Researcher: The target is a DUF86 domain-containing protein from Euryarchaeota: MVLADKEVMSTLISELNNAMDALNDIISEGETEFMANRHLRGSAKYHFLVAIESVLDLSNHLITQNKWRLPENYADIFLVISENGIIKKEEAEHLGEMARFRNRLVHQYWKVDDAIIWEILVNDRLDITNYADKILDFLKTPFY

The starting binder is a nanobody, numbered sequentially along its chain: EVQLVESGGGLVQAGGSLRLSCVASGISRPPRIQAWYRQPPGNERDWVATIAKSRTYYADSVKGRFTVSRDNAKNTLYLQMNSLEPEDTATYYCWDYFRDIWGQGTLVTVSS

What is the site like?

Modeller: It is mostly helical, with acidic residues such as Glu93, Glu97, Glu119 and Asp124, nonpolar ones such as Phe101, Ile116 and Ile120, and the basic Arg104. All structures and binding outcomes here are computer predictions, not measurements. Each step applies substitutions to the baseline, the best binder so far.

Researcher: What does D100Q do in CDR3?

Modeller: Predicted affinity falls. Asp100 forms a salt bridge with target Arg104, and the glutamine variant cannot be placed reliably. A neutral amide probably cannot replace that charge pairing.

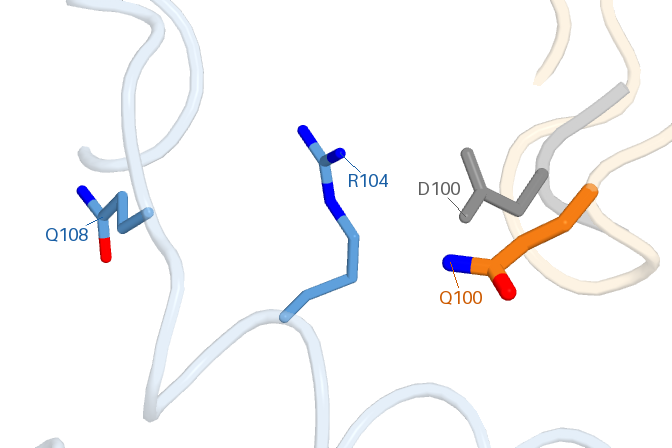
D100Q near target Arg104 and Gln108, with the old side chain gray, the new one orange and target residues blue. Only one of the repeated predictions is pictured each time, with dashes for its possible hydrogen bonds; the description keeps to bonds found in a majority of the models.

Researcher: And W95I, also in CDR3?

Modeller: The modelled interface holds level. Isoleucine touches target Trp110 as tryptophan does, so a smaller nonpolar group seems sufficient. The baseline keeps Trp95.

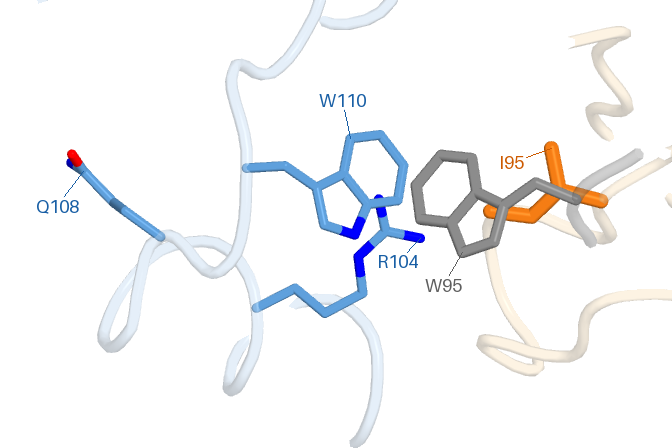
W95I with target Arg104, Gln108 and Trp110.

Researcher: What about F98V in the same loop?

Modeller: It is predicted to be harmful. Phe98 lies against target Glu97, Phe101 and Ile120, and its backbone hydrogen-bonds to Arg104. With valine the binding geometry is uncertain; it may be too short to span that surface.

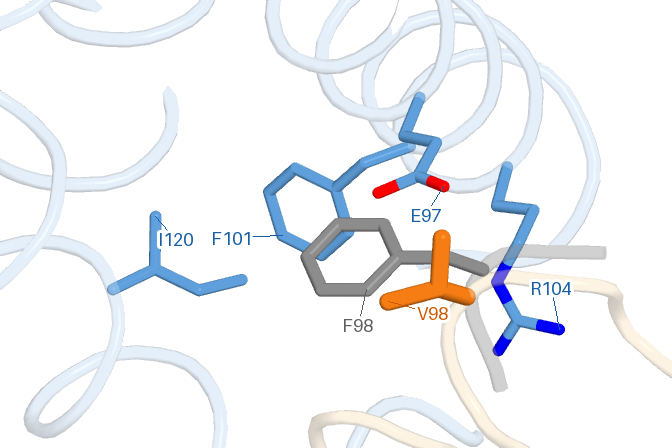
F98V with target Glu97, Phe101, Arg104 and Ile120.

Researcher: Suppose F98D is combined with R32L in CDR1?

Modeller: The modelled interface deteriorates, leaving no dependable pose. Arg32 hydrogen-bonds to target His94 and pairs with Asp124, which leucine's side chain cannot do, while aspartate replaces the ring with a negative charge in acidic surroundings. Either could be responsible.

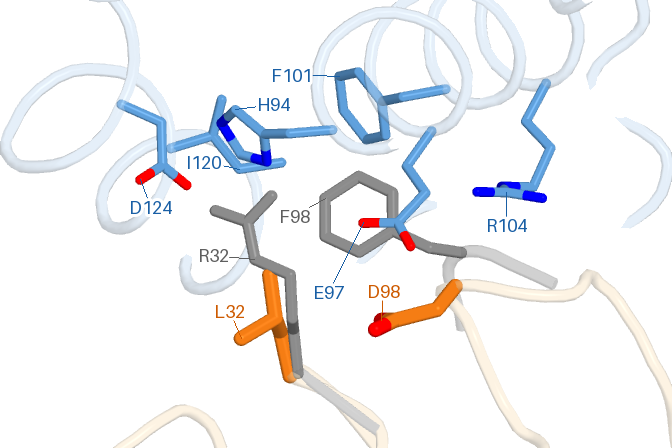
F98D and R32L with target His94, Glu97, Phe101 and Asp124.

Researcher: How does Y97W fare in CDR3?

Modeller: Predicted affinity is about unchanged. Tyr97 contacts target Phe101, Trp110 and Ile116. Tryptophan trades Trp110 for Arg104 and Ile120, apparently an even exchange, and keeps the backbone hydrogen bond to Arg104. Tyrosine stays.

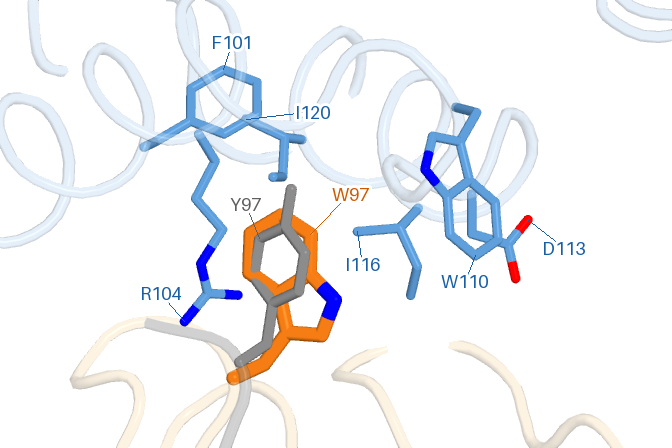
Y97W with target Phe101, Arg104, Trp110, Ile116 and Ile120.

Researcher: And R32K with Y57R in CDR2?

Modeller: The pair is predicted to be harmful, and the binder's placement becomes doubtful. Lysine keeps Arg32's charge but has less reach and fewer hydrogen-bond donors. Arginine removes Tyr57, which touches target Ala115 and hydrogen-bonds to Glu119. The two effects cannot be separated.

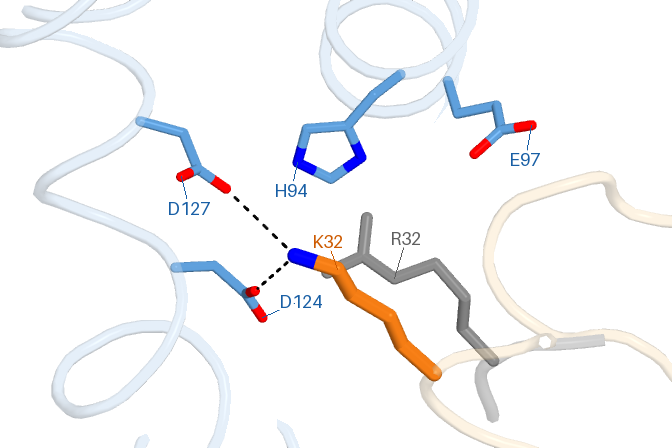
R32K with target His94, Glu97, Asp124 and Asp127.

Researcher: What happens with S54G in CDR2?

Modeller: It is predicted to be harmless. The hydrogen bonds from binder Ser54 and Lys53 to target Glu119 disappear, while binder Trp102 meets target Trp110. Those bonds appear dispensable, but without a gain the baseline stands.

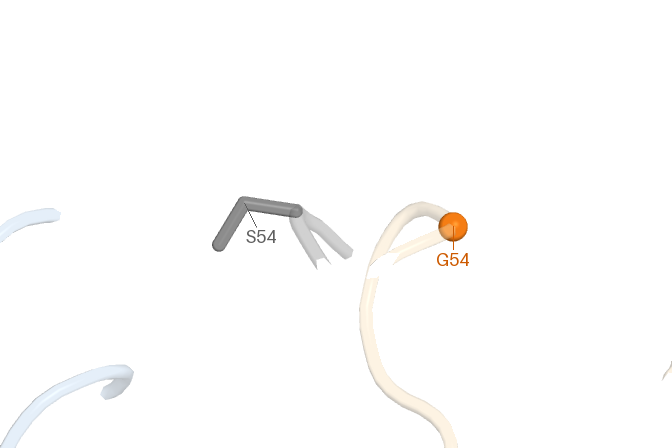
S54G, with the old binder laid onto the new pose and no target residue close enough to draw.

Researcher: What about S54R together with Y57L?

Modeller: The modelled interface is no better or worse. Arg54 hydrogen-bonds to target Asn123 instead of Glu119. Leu57 also gives up a bond to Glu119, but touches Ile116 as well as Ala115. Gains and losses may cancel, and neither substitution is kept.

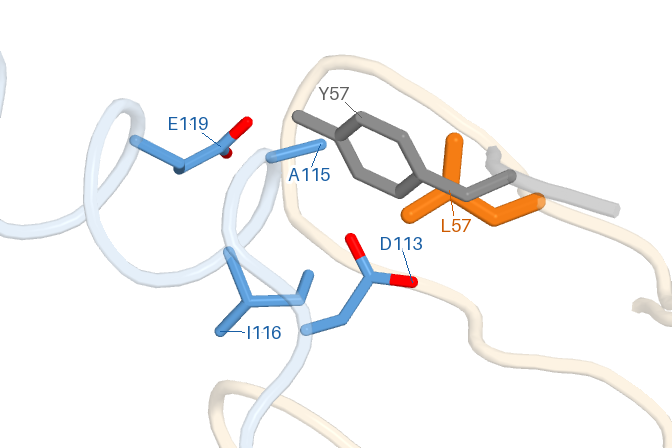
Y57L with target Ala115, Ile116 and Glu119.

Researcher: What does F98W do?

Modeller: Predicted affinity rises. Tryptophan retains phenylalanine's contacts with target Glu97, Phe101 and Ile120, reaches Phe48, His94 and Met98, and hydrogen-bonds to Asp124. Its larger ring and NH donor seem to outweigh losing the backbone bond to Arg104 and the bonds from binder Lys53 and Ser54 to Glu119. Trp98 enters the baseline.

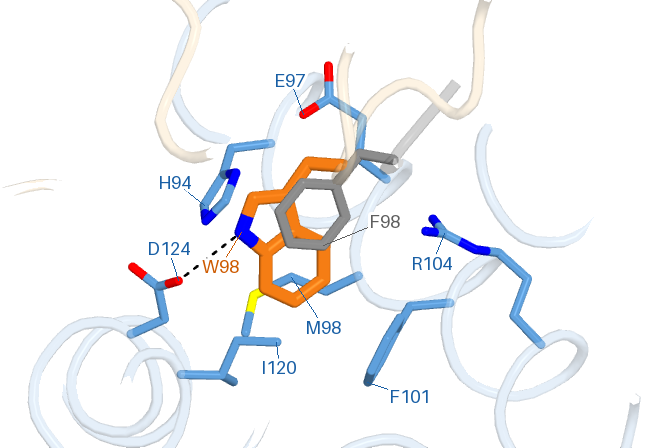
F98W with target His94, Glu97, Met98, Phe101, Ile120 and Asp124.

Researcher: And Y97N beside it?

Modeller: Predicted affinity hardly moves. Asparagine loses tyrosine's packing with target Phe101, Ile116 and Ile120 but keeps the backbone bond to Arg104. Other contacts come and go, including a new hydrogen bond from binder Tyr37 to target Asp113, which may compensate. Tyr97 remains.

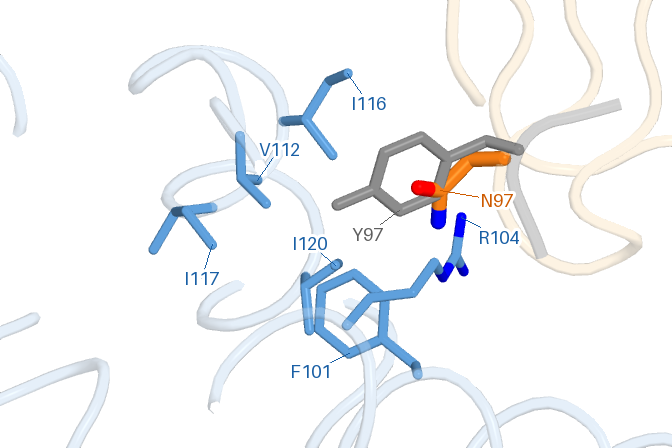
Y97N with target Phe101, Arg104, Ile116 and Ile120.

Researcher: How about Y97R?

Modeller: The modelled interface deteriorates sharply, and no trustworthy pose emerges. Since asparagine is tolerated, losing the ring is an unlikely explanation alone. More plausibly, a long, positive side chain fits badly among target Phe101, Ile116 and Ile120, near Arg104.

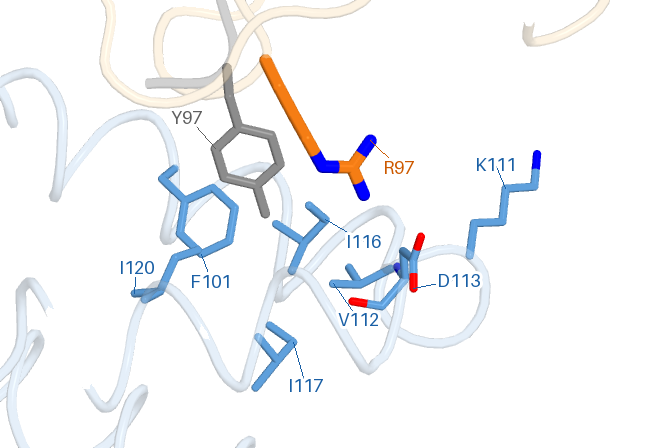
Y97R with target Phe101, Ile116 and Ile120.

Researcher: What does Y57L do by itself?

Modeller: It is predicted to be helpful and is carried forward. Leucine again exchanges tyrosine's bond to target Glu119 for nonpolar contact with Ile116, keeping Ala115, while binder Lys53 and Ser54 regain their bonds to Glu119. The earlier neutral result includes S54R and lacks Trp98, so the benefit may depend on context.

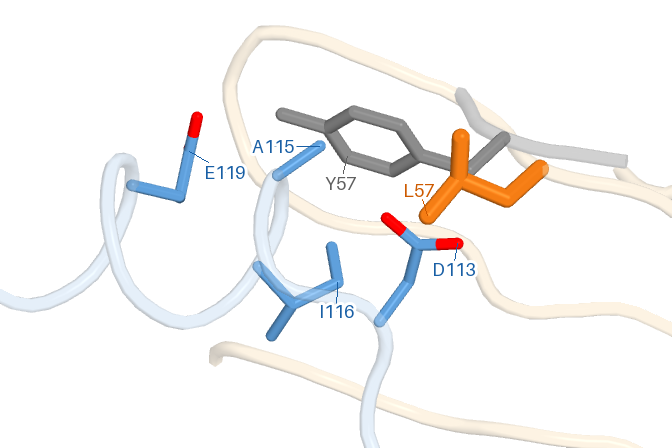
Y57L with target Asp113, Ala115, Ile116 and Glu119.

Researcher: And R29D in CDR1?

Modeller: Predicted affinity falls. Arg29 forms salt bridges with target Glu93 and Glu97, touches His94 and hydrogen-bonds to Glu90's backbone. Aspartate merely rests against Glu90, and its charge probably suits this acidic patch poorly.

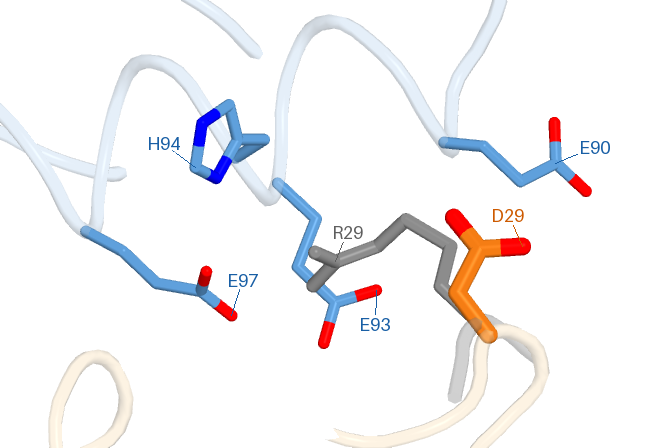
R29D with target Glu90, Glu93, His94 and Glu97.

Researcher: What about S28R in CDR1 with K53Y in CDR2?

Modeller: The modelled interface improves, and both join the baseline. Arg28 turns serine's hydrogen bond with target Glu93 into a salt bridge, despite nearing the positive Lys89. Tyr53 replaces lysine's backbone bond to Glu119 with packing along Glu119 and Asn123 and a hydrogen bond to Asp124. Binder Ser54 loses its bonds again. Neither substitution can be credited alone.

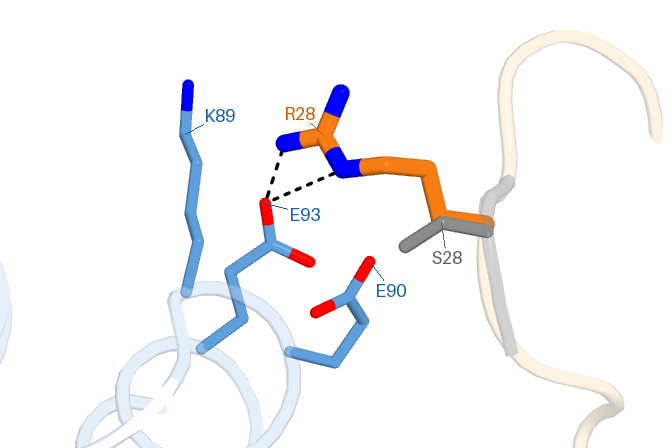
S28R with target Lys89, Glu90 and Glu93.

Researcher: How does R55D fare in CDR2?

Modeller: It is predicted to be harmful. Arg55 pairs with target Glu31 and Glu119, whereas aspartate puts a like charge near both, probably turning attraction into repulsion. Binder Leu57 also loses touch with target Ile116.

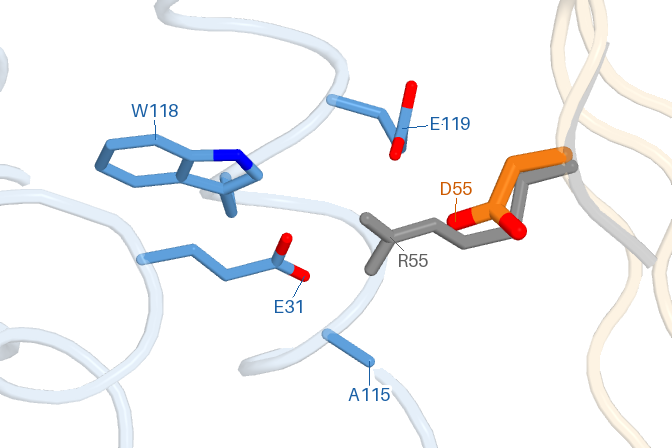
R55D with target Glu31, Ala115, Trp118 and Glu119.

Researcher: And Y97F?

Modeller: Predicted affinity rises, so it is kept. Phenylalanine preserves the contacts with target Phe101 and Ile120 and the backbone bond to Arg104, adding Val112 and Ile116. Without the hydroxyl, the ring may settle better into this nonpolar patch.

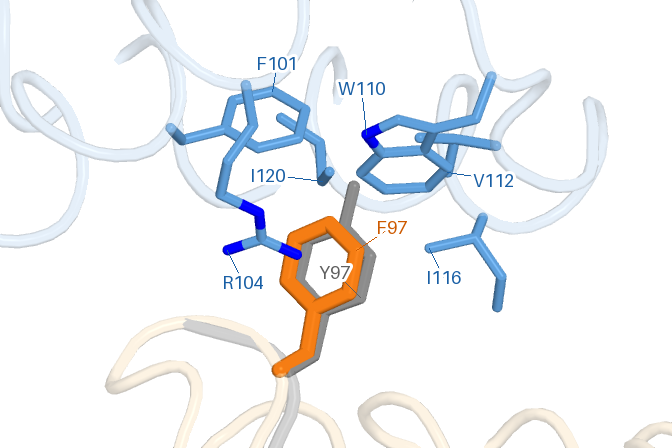
Y97F with target Phe101, Arg104, Val112, Ile116 and Ile120.

Researcher: Which design is best overall?

Modeller: The one carrying S28R, K53Y, Y57L, Y97F and F98W, with a confidently modelled interface far better than the starting one: EVQLVESGGGLVQAGGSLRLSCVASGIRRPPRIQAWYRQPPGNERDWVATIAYSRTLYADSVKGRFTVSRDNAKNTLYLQMNSLEPEDTATYYCWDFWRDIWGQGTLVTVSS

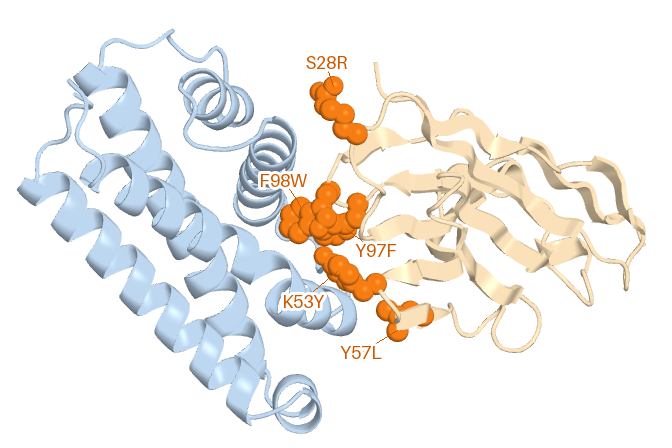
The final complex, with the target pale blue, the binder pale orange and side chains that differ from the start as orange spheres.

Researcher: So what does this target want from a binder?

Modeller: The predictions favor a nonpolar core with matched charges around it. In the core, they favor binder Trp98, covering target Phe101 and Ile120 while bonding to Asp124; Phe97 against Phe101 and Ile116; and Leu57 against Ala115 and Ile116.

Around it, they favor binder Arg29 facing target Glu93 and Glu97, Arg55 facing Glu31 and Glu119, and Asp100 facing Arg104. Binder Arg28 and Tyr53 are supported as a pair, and Arg32, near target Asp124, looks worth keeping, though it is never changed alone. Binder positions 54 and 95 seem more forgiving.

They disfavor shrinking binder position 98, placing acids at 29 or 55, neutralizing 100 and, above all, putting arginine at 97.